Engineer: How can a small helical binder cover a surface where oily side chains lie among positive charges and polar groups? The target is the tRNA methyltransferase 112 homolog from Dinophyceae.

Its sequence is: MRLLTHNMLQCNKKGVQNGFPLRIKASKIVYEETEFNAVFIAAMVRKVEYPALLKAIEDIRHCSIVREDGGPENMSDNNESEPVPELPVLPAELPDNWEDDEALLEKLHTILLDVLLIDGSLVCPESGREFPVEKGIPNMLLHDDEI

The starting 90-residue minibinder is: NGESKKIFDEIEKIVNSPEFDNAKDELKELFEQLLDELLVDHSVTDKLFDDIEVTLSYVNLDHGWKNNPEMIQRFIIAHTKHMEYLEANQ

Analyst: It has to bury the oily parts without stranding the polar ones, and it approaches with helices 3 and 4. All structures and binding effects here are computed predictions, not laboratory measurements. Each round is compared with the baseline, the best design so far, and only a gain carries its substitutions forward.

Engineer: What happens with Val54Glu in helix 3 and Pro69Met in helix 4?

Analyst: There is a large predicted loss. Val54 rests against the target's Arg2 and Phe40, and Pro69 against its Gln10, but the variant cannot be placed reliably. A carboxylate beside an aromatic ring may be costly, though either substitution could be responsible.

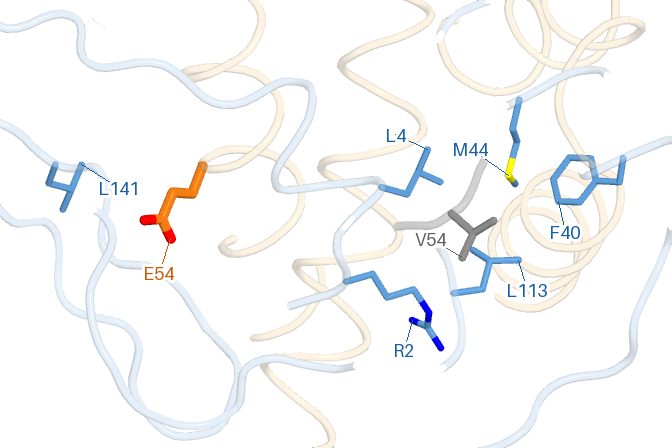
Val54Glu, overlaid on the earlier pose, with the old side chain gray, the new one orange, and target residues including Arg2 and Phe40 blue. These views use one predicted model apiece and draw its polar contacts as dashes; the description keeps to bonds found in a majority of the models.

Engineer: And Asn60Ala in helix 3 with Pro69Ser?

Analyst: Predicted binding is improved, and both enter the baseline. The old residues lean on target Met8 and Gln10, respectively, while the new ones only graze Met8. Elsewhere, binder Glu87 gains a salt bridge to target Lys135. Smaller side chains may let the helices settle better, but their effects cannot be separated.

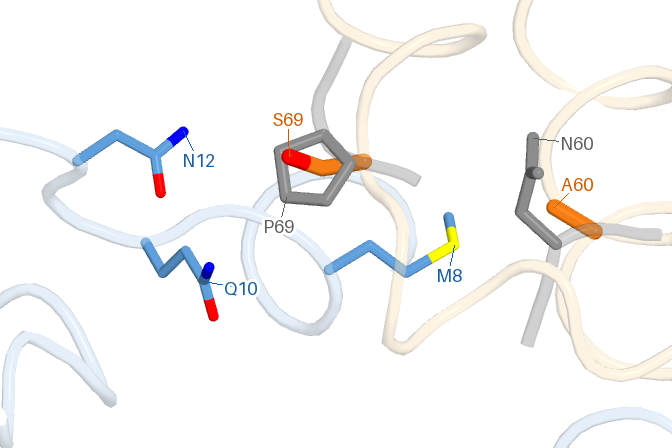
Pro69Ser and Asn60Ala beside target Met8, Gln10 and Asn12.

Engineer: What about Leu61Ile in helix 3 and Glu87Pro in helix 4?

Analyst: That is a poorer predicted binder. Ile61 keeps leucine's contacts with target Met8, Lys47 and Val48 but loses Leu4, and Pro87 gives up the salt bridge. Proline also tends to disrupt helices, so both substitutions are suspects.

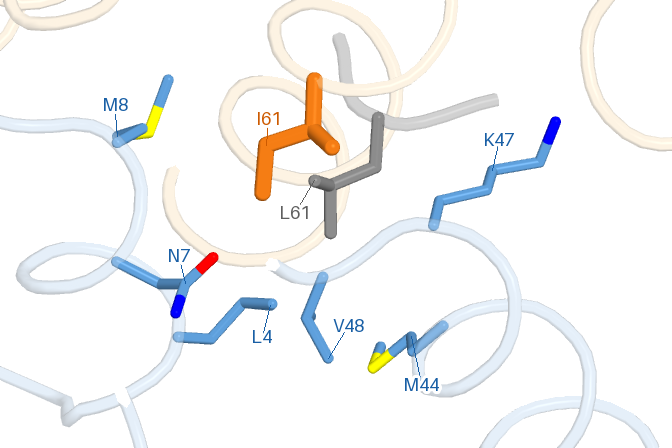
Leu61Ile among target Leu4, Met8, Lys47 and Val48.

Engineer: How does Asp62Glu in helix 3 fare?

Analyst: Predicted binding is essentially unchanged, so Asp62 stays. Aspartate only brushes target Lys47, and glutamate brushes Ala43 as well. Binder Gln73 gains a hydrogen bond to target Asn12, with no evident benefit.

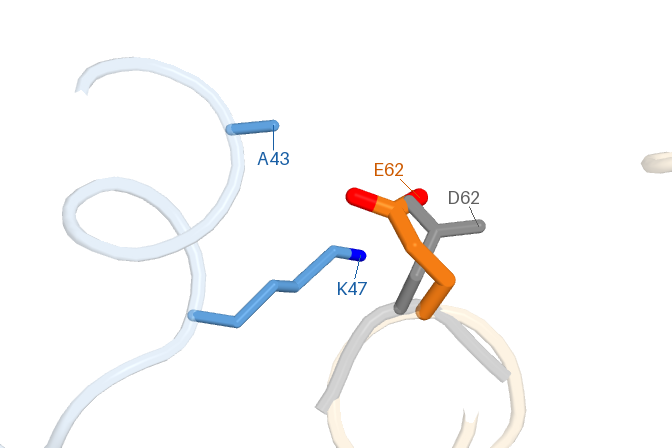
Asp62Glu near target Ala43 and Lys47.

Engineer: Next is Asp50Glu in helix 3, with Glu87Trp.

Analyst: Predicted binding is weaker. Asp50's salt bridge to target Arg2 dwindles to a faint contact, Trp87 finds no lasting partner in place of target Lys135, and binder Glu53 loses its hydrogen bond to the Arg2 backbone. Keeping a charge need not preserve the geometry of its pairing, though either site could explain the loss.

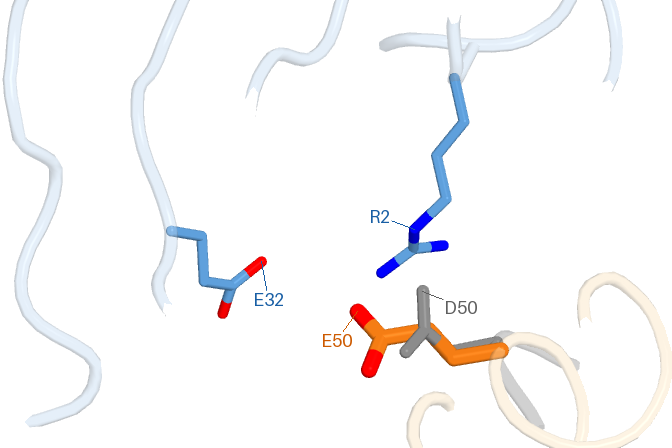
Asp50Glu with target Arg2 and Glu32.

Engineer: What does Leu61Glu do alone?

Analyst: It sharply reduces predicted binding and leaves no dependable pose. Leucine sits among the target's Leu4, Met8, Val48 and Lys47. Despite that lysine, the spot is mostly hydrophobic, and stripping water from a carboxylate there is probably too costly.

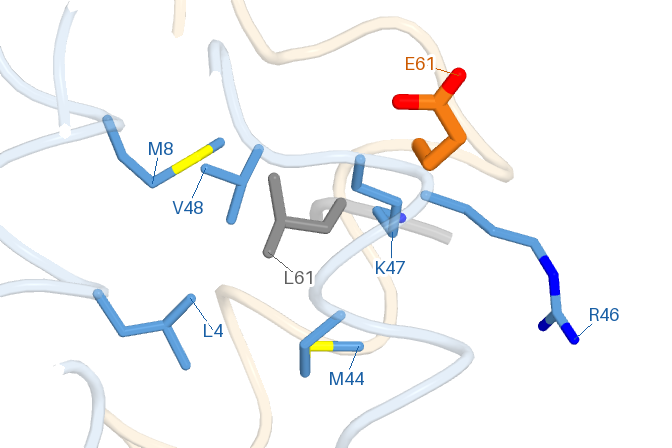
Leu61Glu among target Leu4, Met8, Met44, Lys47 and Val48.

Engineer: And Ile76Phe, in helix 4?

Analyst: This round brings a large predicted gain, and Phe76 joins the baseline. Isoleucine touches target Leu9 and Pro138, while the ring also reaches Thr5, Ile137 and Met140, apparently filling a largely hydrophobic hollow. Binder Ser69 gains a hydrogen bond to target Asn12, although some packing is lost elsewhere, including binder Tyr58 against target Phe40.

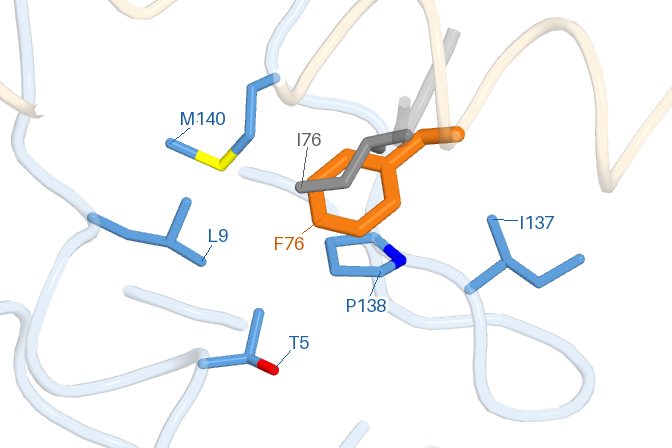
Ile76Phe with target Thr5, Leu9, Ile137, Pro138 and Met140.

Engineer: What about Val54Phe?

Analyst: Predicted binding stays about level, and the baseline keeps valine. Both side chains meet target Arg2, Phe40 and Leu113. There seems to be room for a ring, but it reaches no new partner.

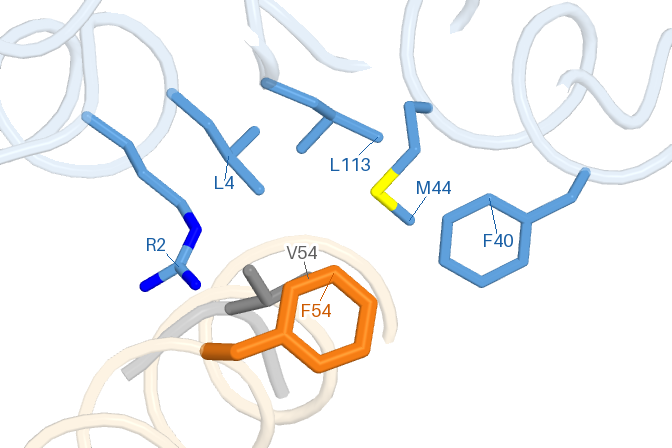
Val54Phe beside target Arg2, Phe40 and Leu113.

Engineer: How about Asn67Tyr, in the loop before helix 4, with Phe76Tyr?

Analyst: Predicted binding is reduced. Tyr67 trades a hydrogen bond to target Gln10 for packing against Gln10 and Phe20, plus hydrogen bonds to the target's Glu49 and Met8 backbone. Tyr76, however, loses target Leu9 and Met140. Its hydroxyl may suit the hollow poorly, though the pair leaves that unproven.

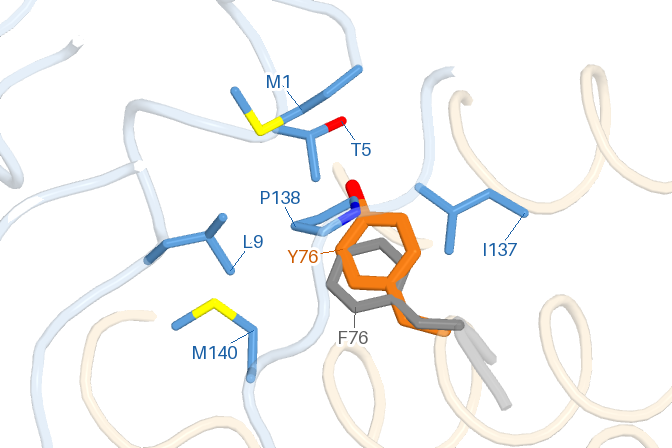
Phe76Tyr with target Thr5, Leu9, Ile137, Pro138 and Met140.

Engineer: And Asp62Glu combined with Phe76Val?

Analyst: The result is a predicted loss. Valine retains only target Pro138 and Met140, and the binder shifts. In this baseline Asp62 forms a salt bridge with target Lys47, which Glu62 loses. The missing ring is a plausible cause, but the earlier neutral result for Asp62Glu may not hold here.

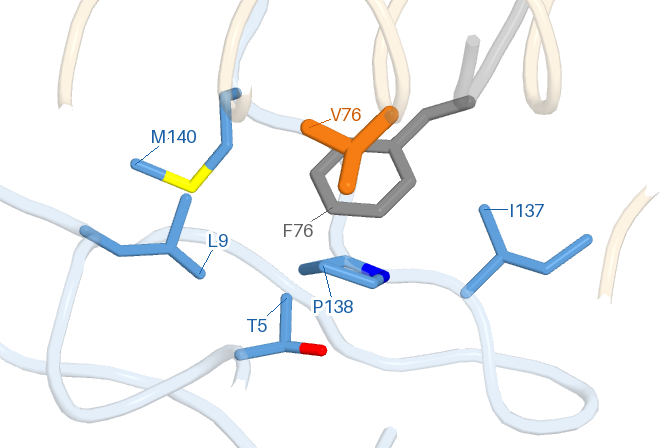
Phe76Val near target Leu9, Pro138 and Met140.

Engineer: What comes of Glu53Lys in helix 3 with Phe76Tyr?

Analyst: It is a far poorer predicted binder. Glu53 pairs with the charge of target Arg2 and hydrogen-bonds to its backbone and to Thr5. Lysine replaces all that with a positive charge beside the arginine. Repulsion probably contributes, but Tyr76 also keeps only target Thr5 and Pro138.

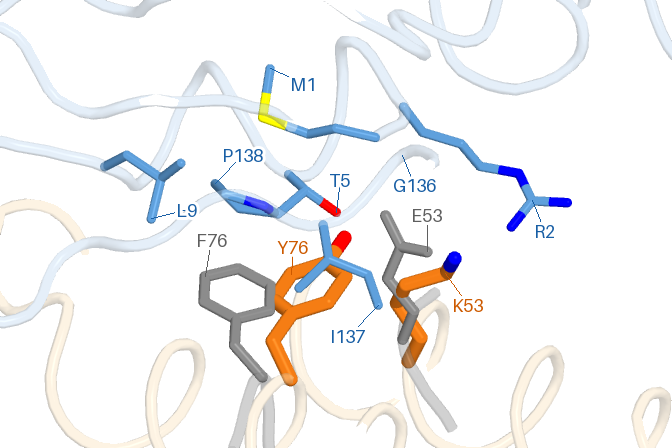
Phe76Tyr and Glu53Lys with target Arg2, Thr5 and Pro138.

Engineer: And Phe76Met by itself?

Analyst: Predicted binding is much weaker. Methionine holds target Thr5 and Pro138 but lets go of Leu9, Ile137 and Met140. Being hydrophobic seems insufficient, since this flexible chain covers less than the broad, flat ring.

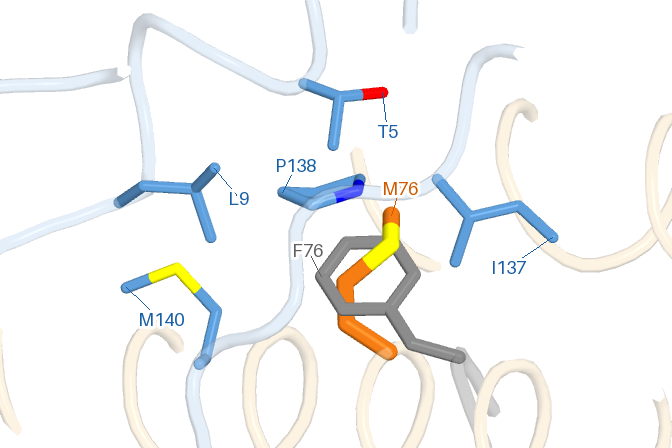
Phe76Met among target Thr5, Leu9, Ile137, Pro138 and Met140.

Engineer: What about Phe76Asp?

Analyst: The predicted loss is large. Of the ring's target partners, aspartate reaches only Ile137 and Pro138. It probably underfills the hollow while putting a charge against nonpolar groups.

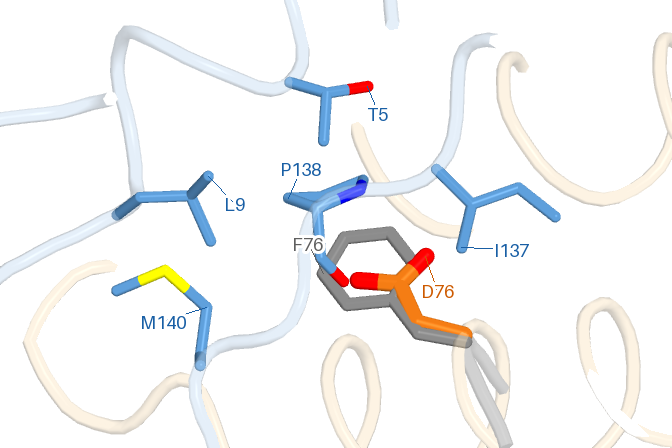
Phe76Asp beside target Leu9, Ile137 and Pro138.

Engineer: How do Asp62Met and Asn68Lys, early in helix 4, fare together?

Analyst: Predicted binding is stronger, so both join the baseline. Met62 exchanges the salt bridge for packing across target Ala43, Met44 and Lys47. Lys68 lies against target Met8, whereas asparagine has no steady partner. The binder also shifts, with its Tyr58 regaining target Phe40 and its Glu53 losing the salt bridge to target Arg2. Added nonpolar contact may outweigh the lost charge pairs, but neither substitution earns the credit alone.

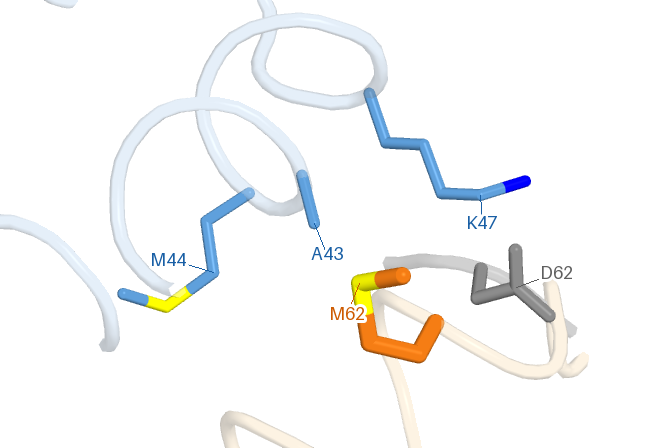
Asp62Met with target Ala43, Met44 and Lys47.

Engineer: And Gln73Phe in helix 4?

Analyst: Predicted binding hardly changes, so Gln73 remains. Glutamine hydrogen-bonds to target Asn12 and the Gln10 backbone and touches Met140. Phenylalanine instead lies against those residues and Leu9, perhaps an even trade of polar bonds for packing.

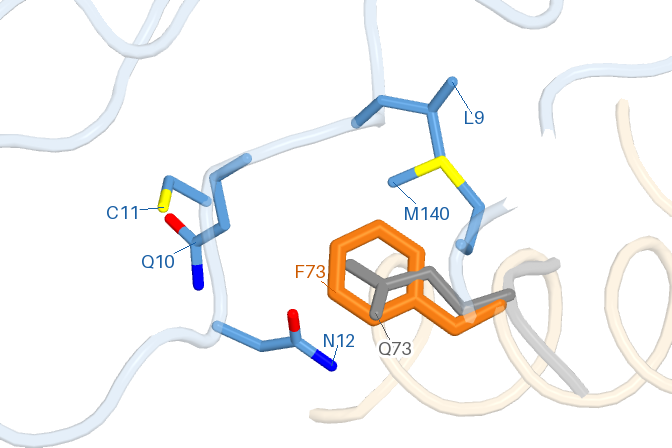
Gln73Phe near target Leu9, Gln10, Asn12 and Met140.

Engineer: What about Ser57Phe in helix 3 with Ser69Leu?

Analyst: Predicted binding is greatly reduced. Ser57 hydrogen-bonds to target Thr5, and Ser69 to the target backbone at Met8 and Gln10. Their replacements still make contact but lose those bonds, and binder Glu53 loses its hold on the target's Arg2 backbone. Bulk at either position may crowd the interface.

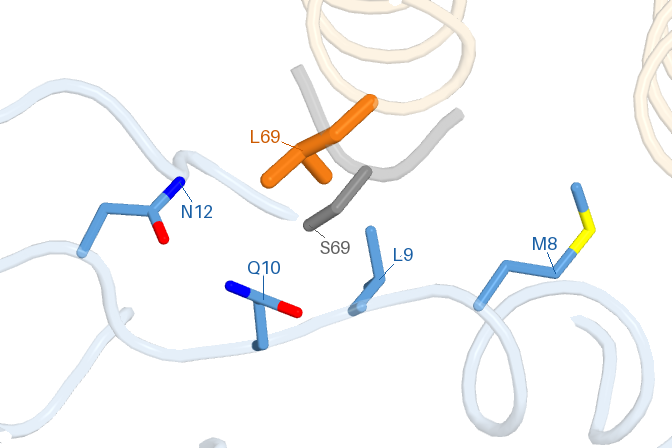
Ser69Leu beside target Met8, Leu9, Gln10 and Asn12.

Engineer: Which design is best overall?

Analyst: The one carrying Asn60Ala, Asp62Met, Asn68Lys, Pro69Ser and Ile76Phe. It is a far better predicted binder than the start, with a confidently modelled interface.

Its sequence is: NGESKKIFDEIEKIVNSPEFDNAKDELKELFEQLLDELLVDHSVTDKLFDDIEVTLSYVALMHGWKNKSEMIQRFFIAHTKHMEYLEANQ

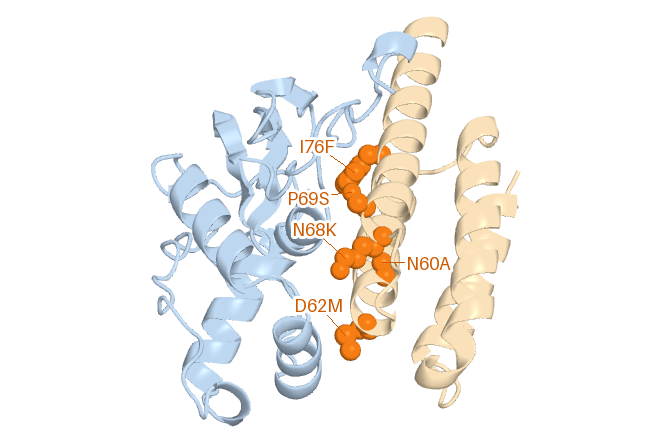
The final complex, with the target pale blue, the binder pale orange, and side chains that differ from the start as orange spheres.

Engineer: So what does this target want from a binder?

Analyst: The predictions most clearly favor phenylalanine at binder position 76, which ends up against target Met1, Thr5 and Pro138, and leucine at 61, against target Met8, Met44, Lys47 and Val48. They also favor two binder pairs, Met62 with Lys68 and Ala60 with Ser69, each assessed only as a pair. Around that packing, the preferred design keeps Asp50 and Glu53 facing target Arg2, and small hydrogen-bonding serines at 57 and 69. Binder positions 54 and 73 accept phenylalanine without a predicted gain.

The predictions argue against an acid at 61 or 76, and against isoleucine or methionine in place of the ring. Less certainly, because the evidence comes from paired substitutions, they disfavor tyrosine or valine at 76, isoleucine at 61, lysine at 53, glutamate at 50 or 54, proline or tryptophan at 87, and bulky side chains at 57 and 69.